Interviewer: What is the starting design, and how does it sit? The target is melanoma-derived growth regulatory protein: MALAWVLLLGALLGAAHGGWHMDKLAERKLCADTDCSHPISIAVAVQDYVAPDCRFLHVQRGQILYVFSKLKGRGRLFWGGSVQGDYYGEQPARLGYFPSSVVQESHYLKPGKVDVKTDRWDFYCP

The binder is a nanobody: QVQLQESGGGLVQAGGSLRLSCAASGSVTSGDPMGWYRQAPGKQREFVAISTRFGTYYAGSVKGRFTISRDNAKNTVYLQMNSLEPEDTAVYYCNVILNEGIYWGQGTQVTVSA

The two are predicted to dock like this:
Amino acid sequence: MALAWVLLLGALLGAAHGGWHMDKLAERKLCADTDCSHPISIAVAVQDYVAPDCRFLHVQRGQILYVFSKLKGRGRLFWGGSVQGDYYGEQPARLGYFPSSVVQESHYLKPGKVDVKTDRWDFYCP
Amino acid sequence: QVQLQESGGGLVQAGGSLRLSCAASGSVTSGDPMGWYRQAPGKQREFVAISTRFGTYYAGSVKGRFTISRDNAKNTVYLQMNSLEPEDTAVYYCNVILNEGIYWGQGTQVTVSA
């Protein structure tokens, strides 16, 4: 009785403290606007990338991506964006991070010069 | 505005070859990526090959058998398909990536019979 209650309390406290958010890859990012809502560039995937967790985006060679943010500091090798899905229909775009080394920017749209603080939604896992 | 017209599709026996062409009308430069994608019945469109200003890239399933090339004077991209297999049967689409968007052709049917 008492032992089972202690284990149950420990599990509840762990769930209440842990939540399901992931650690930030970076504290700051560069975007084209303060809301990071306009793409910086269009890029072509030149290598496959397997997402290690839900913060990251699976990328297949030949996919076309919109780049919305470029991480700074410790995360600076990663860019945030989505795979262009025009030929897949109305599927919602998934945002995620991928190494800048797996893409080549083909067109620059709006310079990513706005320094923006990352928030919990940048690294939230549903 | 850009329009893309694919040609060169058809029926071919396994082991055979085809050459696809895609001519772009409108403002396209040598720096604008042009590529080939394909869609088999009941499947999603998949990458085949792309020509960029940094080089050419291929899907693993076609590397060594297919060759993309580009004639910038004609704004035309080609796909030489050798050693065709029945699994290569699909509608082949070309595209071009421009600042204002991604443009697709209407597609050309390639059918590889056993």

Designer: All structures and binding effects here are computed, not measured. Numbering runs sequentially along each chain, not by an antibody scheme.

The nanobody's three binding loops, CDR1 to CDR3, lie against the target's strands. Binder Asp32 hydrogen-bonds to target His107, while binder Thr52 and Tyr57 hydrogen-bond to target Gln104. CDR3 covers target Ile64, Gln84 and His107, and the framework meets target Arg61, Gly62, Tyr87 and Tyr88.

Interviewer: How does the first candidate, I50V/Y58W, fare?

Designer: It is predicted to bind worse than the start. In CDR2, Ile50 rests on target Val44, and Tyr58 hydrogen-bonds through its backbone to target Arg61. Valine may cover less surface, or tryptophan may crowd its surroundings, but the candidate's placement is too uncertain to tell.

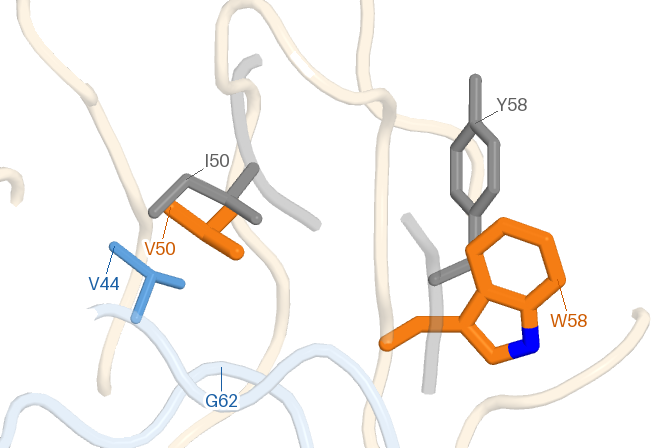
I50V/Y58W near target Val44 and Gly62, with old side chains gray, new ones orange and target residues blue. Dashes in these pictures mark polar contacts in a single prediction; the description keeps to bonds found in a majority of the models.

Interviewer: What about N95G/N99D in CDR3?

Designer: That pair is predicted to weaken binding greatly. Binder Asn95 grazes target Ile64, and Asn99 lies against target His107. No reliable arrangement emerges afterward. Glycine could loosen the loop, and aspartate's charge could be costly to bury.

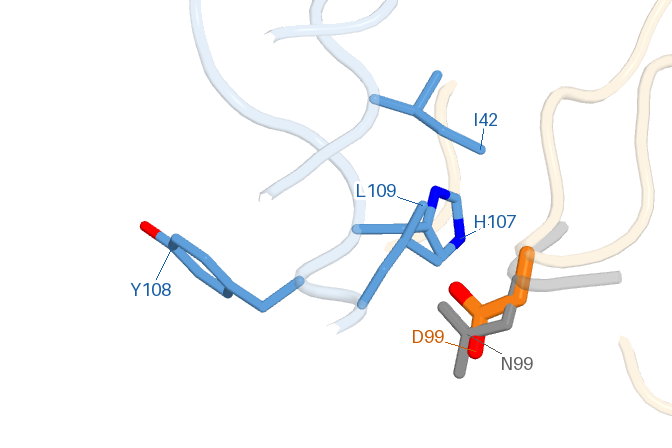
N99D beside target Ile42, His107, Tyr108 and Leu109.

Interviewer: And P33Y/L98N?

Designer: Predicted binding is about the same, so the start remains the running best. In CDR1, Tyr33 keeps proline's contact with target Ser106, adds Val44 and hydrogen-bonds to Gln104. In CDR3, Leu98 brushes target Ile42 and His107, whereas Asn98 brushes only His107. Binder Ile102 and Trp104 gain packing, but Ile97 stops packing against target His107, so gains and losses may cancel.

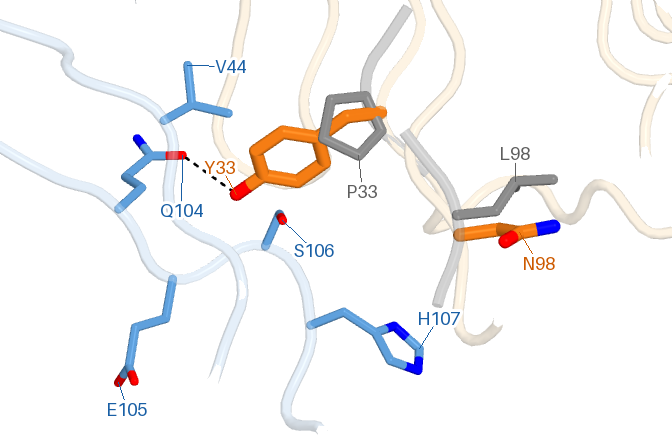
P33Y/L98N with target Val44, Gln104, Ser106 and His107.

Interviewer: What does F54L/N99M do?

Designer: It is predicted to strengthen binding and becomes the running best. Leu54 in CDR2 lies against target Gln104, and Met99 in CDR3 against target His107, like their predecessors. Methionine may offer the histidine ring a better nonpolar surface than asparagine does, though neither replacement can be credited alone. The gain comes despite binder Arg53 losing its hydrogen bonds to the target backbone at Glu105 and Ser106.

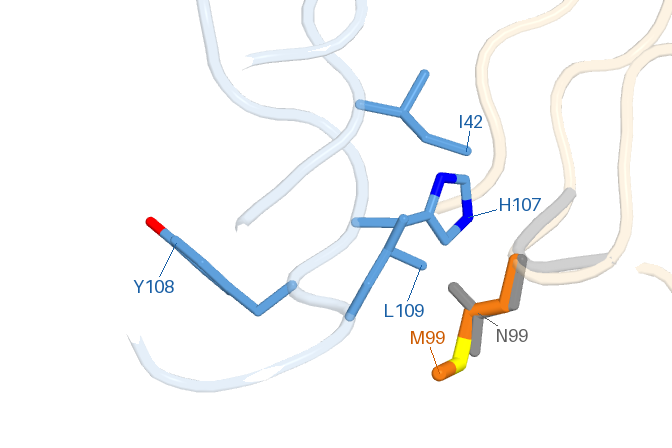
N99M beside target Ile42, His107, Tyr108 and Leu109.

Interviewer: With those carried forward, how does D32S/L98N compare?

Designer: It is predicted to bind far worse and has no dependable pose. Serine in CDR1 is uncharged and may be too short to reproduce Asp32's hydrogen bond to target His107. Since L98N is tolerated alongside P33Y, suspicion falls mainly on D32S.

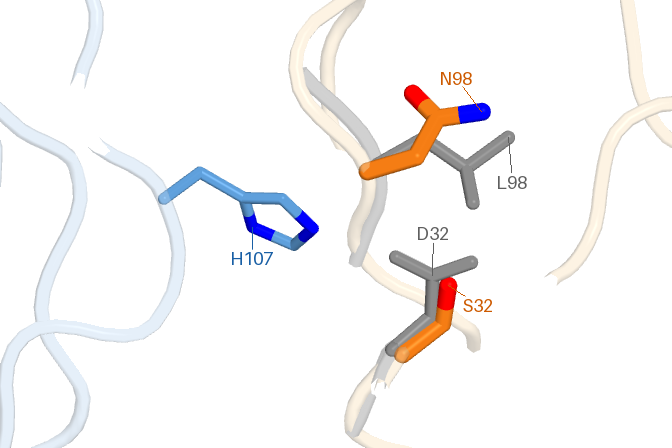
D32S/L98N laid onto the earlier design's pose, near target His107.

Interviewer: What happens with Y57L/I97L?

Designer: Binding is predicted to weaken sharply. Tyr57 in CDR2 contacts target Val46 and Gln104, while Ile97 in CDR3 contacts target Ile64 and His107, with a backbone hydrogen bond to the latter. The new contacts are uncertain, but leucine lacks tyrosine's ring and hydrogen-bonding hydroxyl, and it branches differently from isoleucine. Either could spoil the fit.

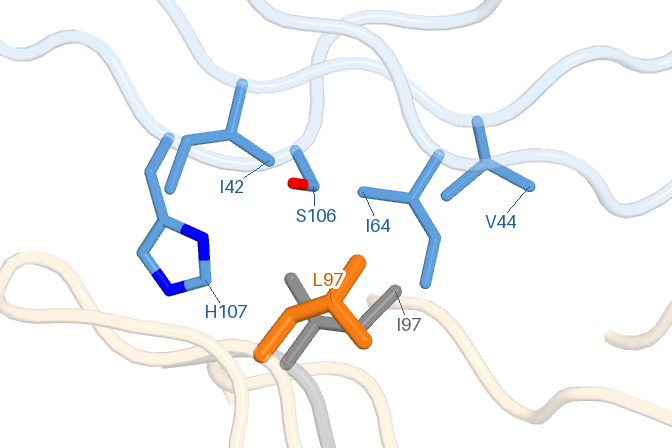
I97L among target Ile42, Val44, Ile64 and His107.

Interviewer: How about M99P/I102V, both in CDR3?

Designer: Predicted binding is essentially unchanged, and the pair is not kept. Proline meets target His107 as methionine does, which suggests that a long side chain is unnecessary there. The shorter Val102 retains isoleucine's contact with target Ile64 but loses Gln84.

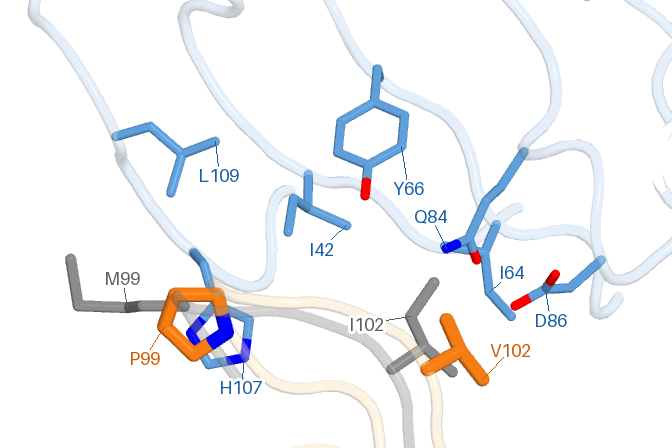
M99P/I102V with target Ile64, Gln84 and His107.

Interviewer: Where does D32E/Y58M land?

Designer: This candidate is predicted to bind much worse, and it cannot be placed reliably. Glutamate keeps Asp32's charge but carries it farther out, possibly misaligning the bond to target His107. Binder Tyr58 bonds to target Arg61 through its backbone, so any harm from methionine may be indirect.

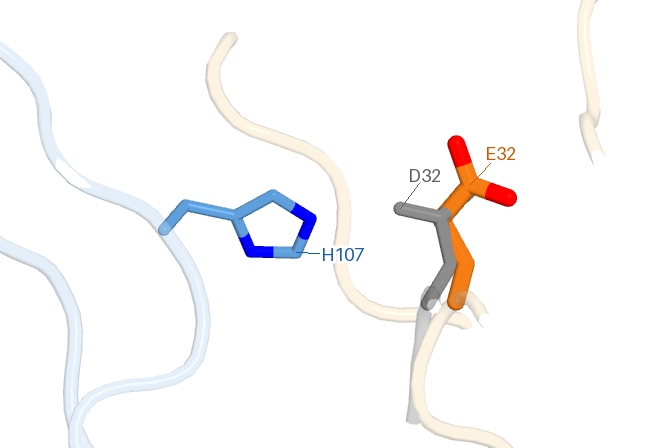
D32E superimposed on the earlier design's pose, beside target His107.

Interviewer: And L98P/M99P?

Designer: The pair is predicted to weaken binding. The contacts do not explain it: both positions keep their partners, and binder Pro33 even gains target His107. Consecutive prolines may restrict CDR3 unfavorably.

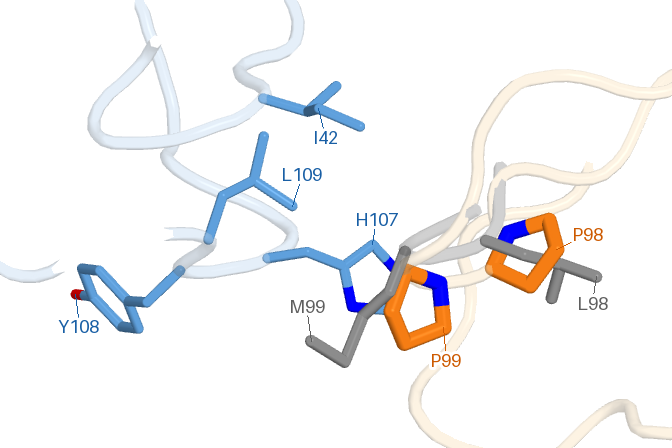
L98P/M99P near target Ile42, His107, Tyr108 and Leu109.

Interviewer: What comes of D32T/L54V?

Designer: It is predicted to bind far worse, with no settled pose. Threonine removes the charge facing target His107, and valine shortens the CDR2 side chain resting on target Gln104. Both branch close to the backbone, which might also disturb their loops.

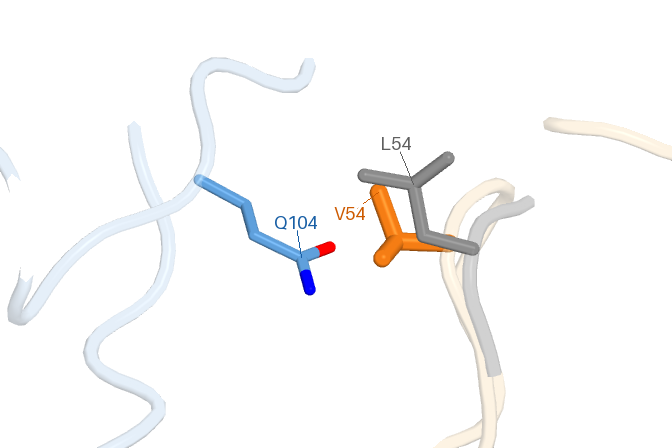
L54V laid onto the earlier design's pose, beside target Gln104.

Interviewer: How does L98N/I102E do?

Designer: These replacements are predicted to weaken binding severely. Binder Leu98 has only slight contact, but Ile102 sits against target Ile64 and Gln84. A charge beside nonpolar Ile64 is a plausible cost, although no trustworthy pose confirms it.

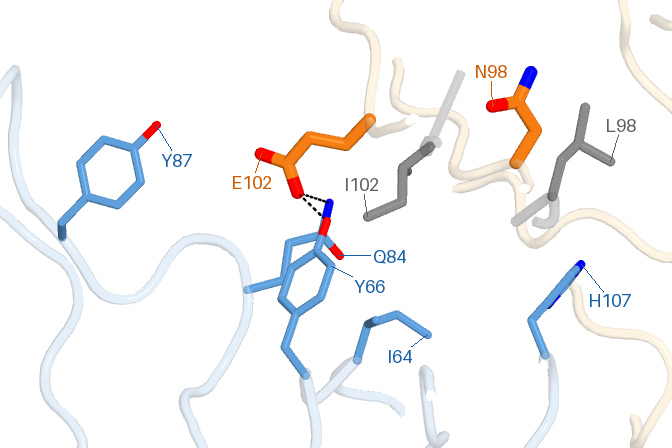
L98N/I102E with target Ile64, Tyr66, Gln84 and His107.

Interviewer: What about G31T/L98S?

Designer: It is predicted to bind worse. Position 31 in CDR1 makes no lasting target contact with either residue. Ser98 still skims target His107 but loses leucine's faint touch on Ile42. With so little changing at the interface, the cause may lie in loop shape.

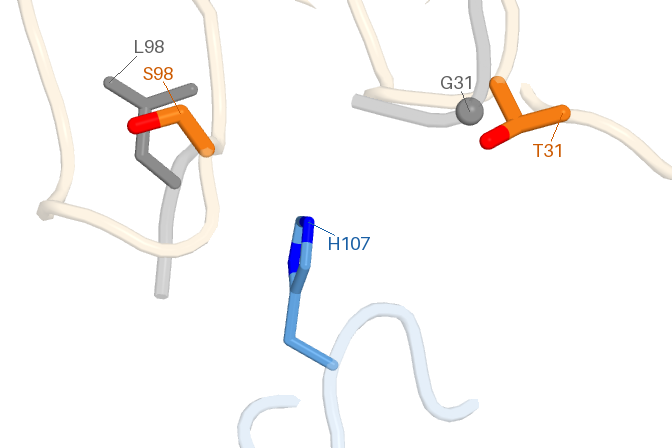
G31T/L98S shown with target His107.

Interviewer: And L54M/L98F?

Designer: Binding is predicted to weaken greatly, and the new contacts cannot be assigned. Flexible methionine replaces the leucine against target Gln104, and a bulky ring replaces the one near target Ile42 and His107. Both remain nonpolar, so that property alone seems insufficient.

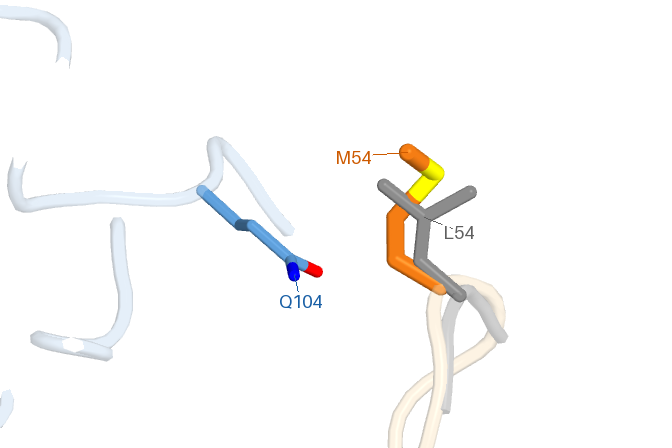
L54M next to target Gln104.

Interviewer: What is the outcome for I97F/L98G?

Designer: The candidate is predicted to bind much worse and finds no convincing position. Phenylalanine may be too large for Ile97's place against target Ile64 and His107. Glycine next door removes a lightly contacting side chain and could make CDR3 floppier.

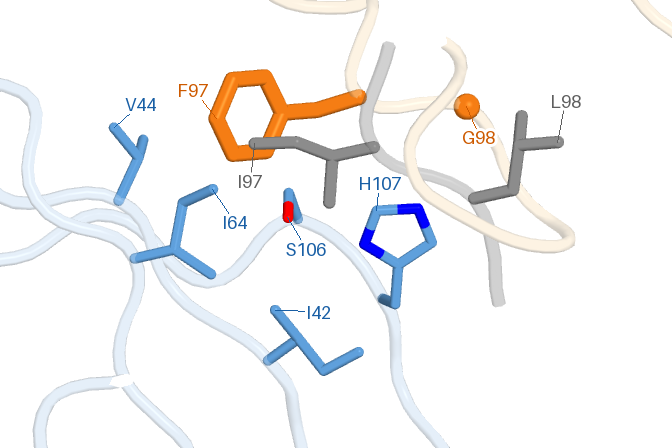
I97F/L98G among target Ile42, Val44, Ile64 and His107.

Interviewer: How does I50M/Y57H in CDR2 compare?

Designer: It too is predicted to bind far worse. Binder Ile50 and Tyr57 cover target Val44 and Val46, and the tyrosine hydrogen-bonds to target Gln104. Histidine's shorter reach and methionine's different shape may break up that patch, though the resulting geometry is unclear.

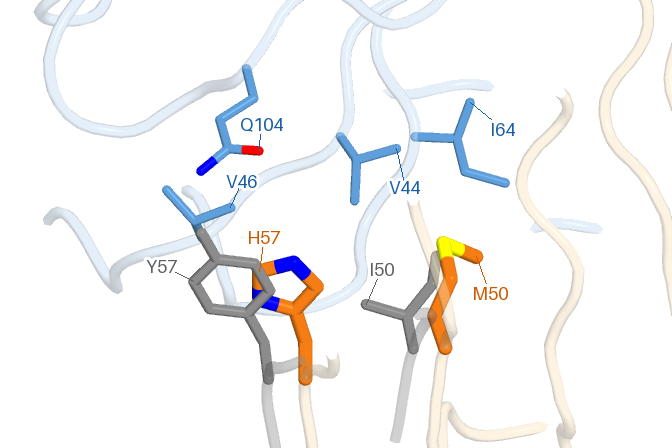
I50M/Y57H with target Val44, Val46, Ile64 and Gln104.

Interviewer: What about D32T/P33R in CDR1?

Designer: The pair is predicted to weaken binding sharply, leaving no credible pose. In the running best, Asp32 bonds to target His107, and Pro33 nestles against target Val44 and Ser106. Losing the acid could hurt, as could putting a long, charged arginine in that compact spot.

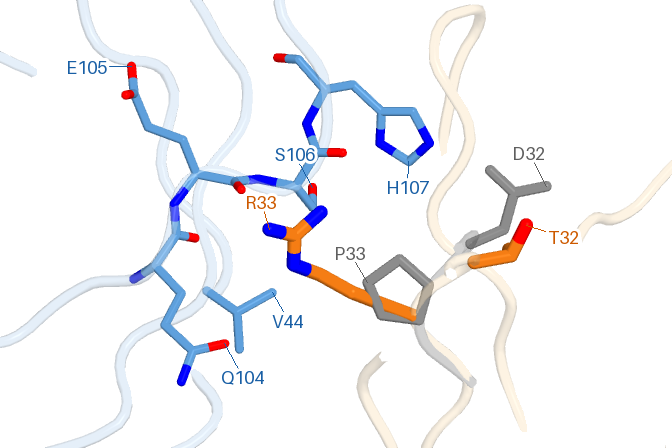
D32T/P33R overlaid on the earlier design's pose, near target Val44, Ser106 and His107.

Interviewer: What does I97V/M99P give?

Designer: It is predicted to bind better and becomes the running best. Val97 still meets target Ile64 and His107, though without isoleucine's backbone hydrogen bond, and Pro99 takes over methionine's contact with target His107. Valine keeps isoleucine's branching with one carbon fewer, which may suit a proline-stiffened loop. M99P is neutral alongside I102V, so the gain may come from Val97 or from the combination.

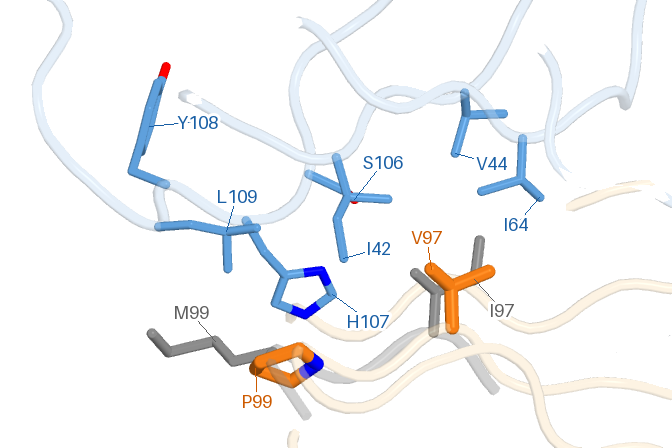
I97V/M99P among target Ile42, Ile64, His107 and Leu109.

Interviewer: From there, how does E100Y/I102V fare?

Designer: It is predicted to strengthen binding, and both replacements are carried forward. Glu100 in CDR3 has no stable target contact, whereas Tyr100 lies against target Leu109 and hydrogen-bonds through its own backbone to target Tyr66. Val102 keeps target Ile64 and Gln84, and binder Val97 gains target Ile42. The tyrosine's added surface is an appealing explanation, but it is never tested alone.

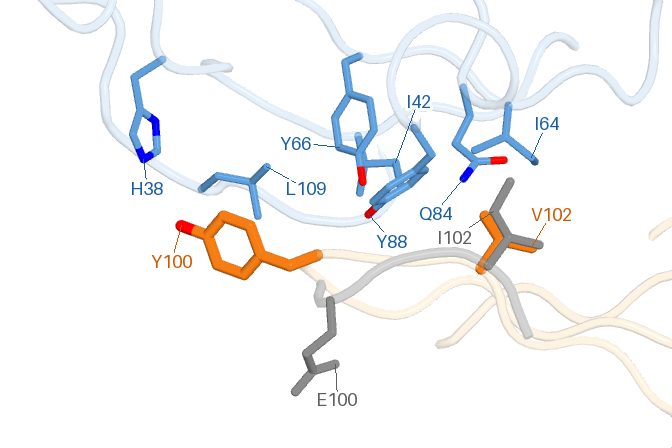
E100Y/I102V with target Ile64, Tyr66, Gln84 and Leu109.

Interviewer: And Y57D/V97Q?

Designer: That candidate is predicted to bind far worse, with its placement unresolved. Aspartate removes the ring covering target Val46 and Gln104, while glutamine brings a polar amide where Val97 meets target Ile42 and Ile64. Both probably sacrifice nonpolar packing.

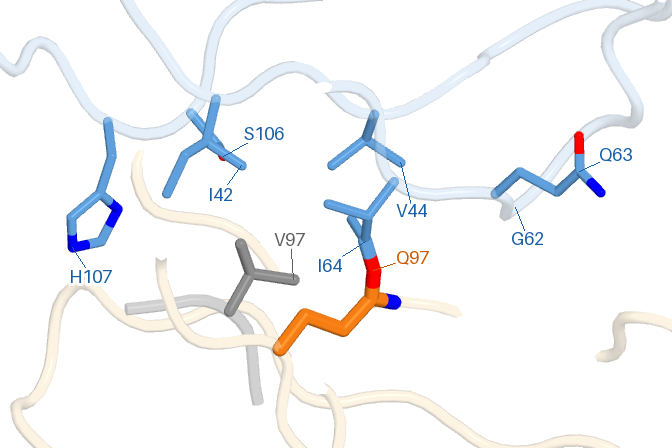
V97Q among target Ile42, Val44, Ile64 and His107.

Interviewer: Which design is best overall?

Designer: The one carrying F54L/I97V/N99P/E100Y/I102V. It is predicted to bind far better than the start, with moderate confidence in its modelled interface. Its sequence is: QVQLQESGGGLVQAGGSLRLSCAASGSVTSGDPMGWYRQAPGKQREFVAISTRLGTYYAGSVKGRFTISRDNAKNTVYLQMNSLEPEDTAVYYCNVVLPYGVYWGQGTQVTVSA

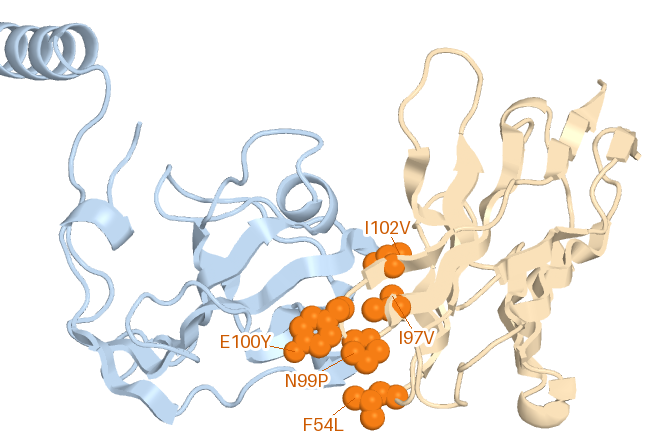
The whole final complex, with the target pale blue, the binder pale orange and side chains that differ from the start as orange spheres.

Interviewer: What does this target want from a binder?

Designer: The predictions favor compact, nonpolar CDR3 side chains: Val97 on target Ile42 and Ile64, Pro99 on target His107, and Val102 on target Ile64 and Gln84. Beside them, aromatic Tyr100 reaches target Leu109.

They also favor keeping binder Asp32 for its hydrogen bond to target His107, and binder Thr52, Leu54 and Tyr57 around target Gln104, supplying hydroxyls and packing. Nonpolar Pro33 and Ile50 cover target Val44, while the framework's aromatic Tyr37 and Phe47 rest by target Gly62.

They disfavor candidates that replace binder Asp32 or Tyr57, put leucine, phenylalanine or glutamine at 97, or add an acid at 99 or 102. No candidate that replaces Leu98 improves, despite its slight contact. Because replacements come in pairs throughout, each single-position preference remains an inference.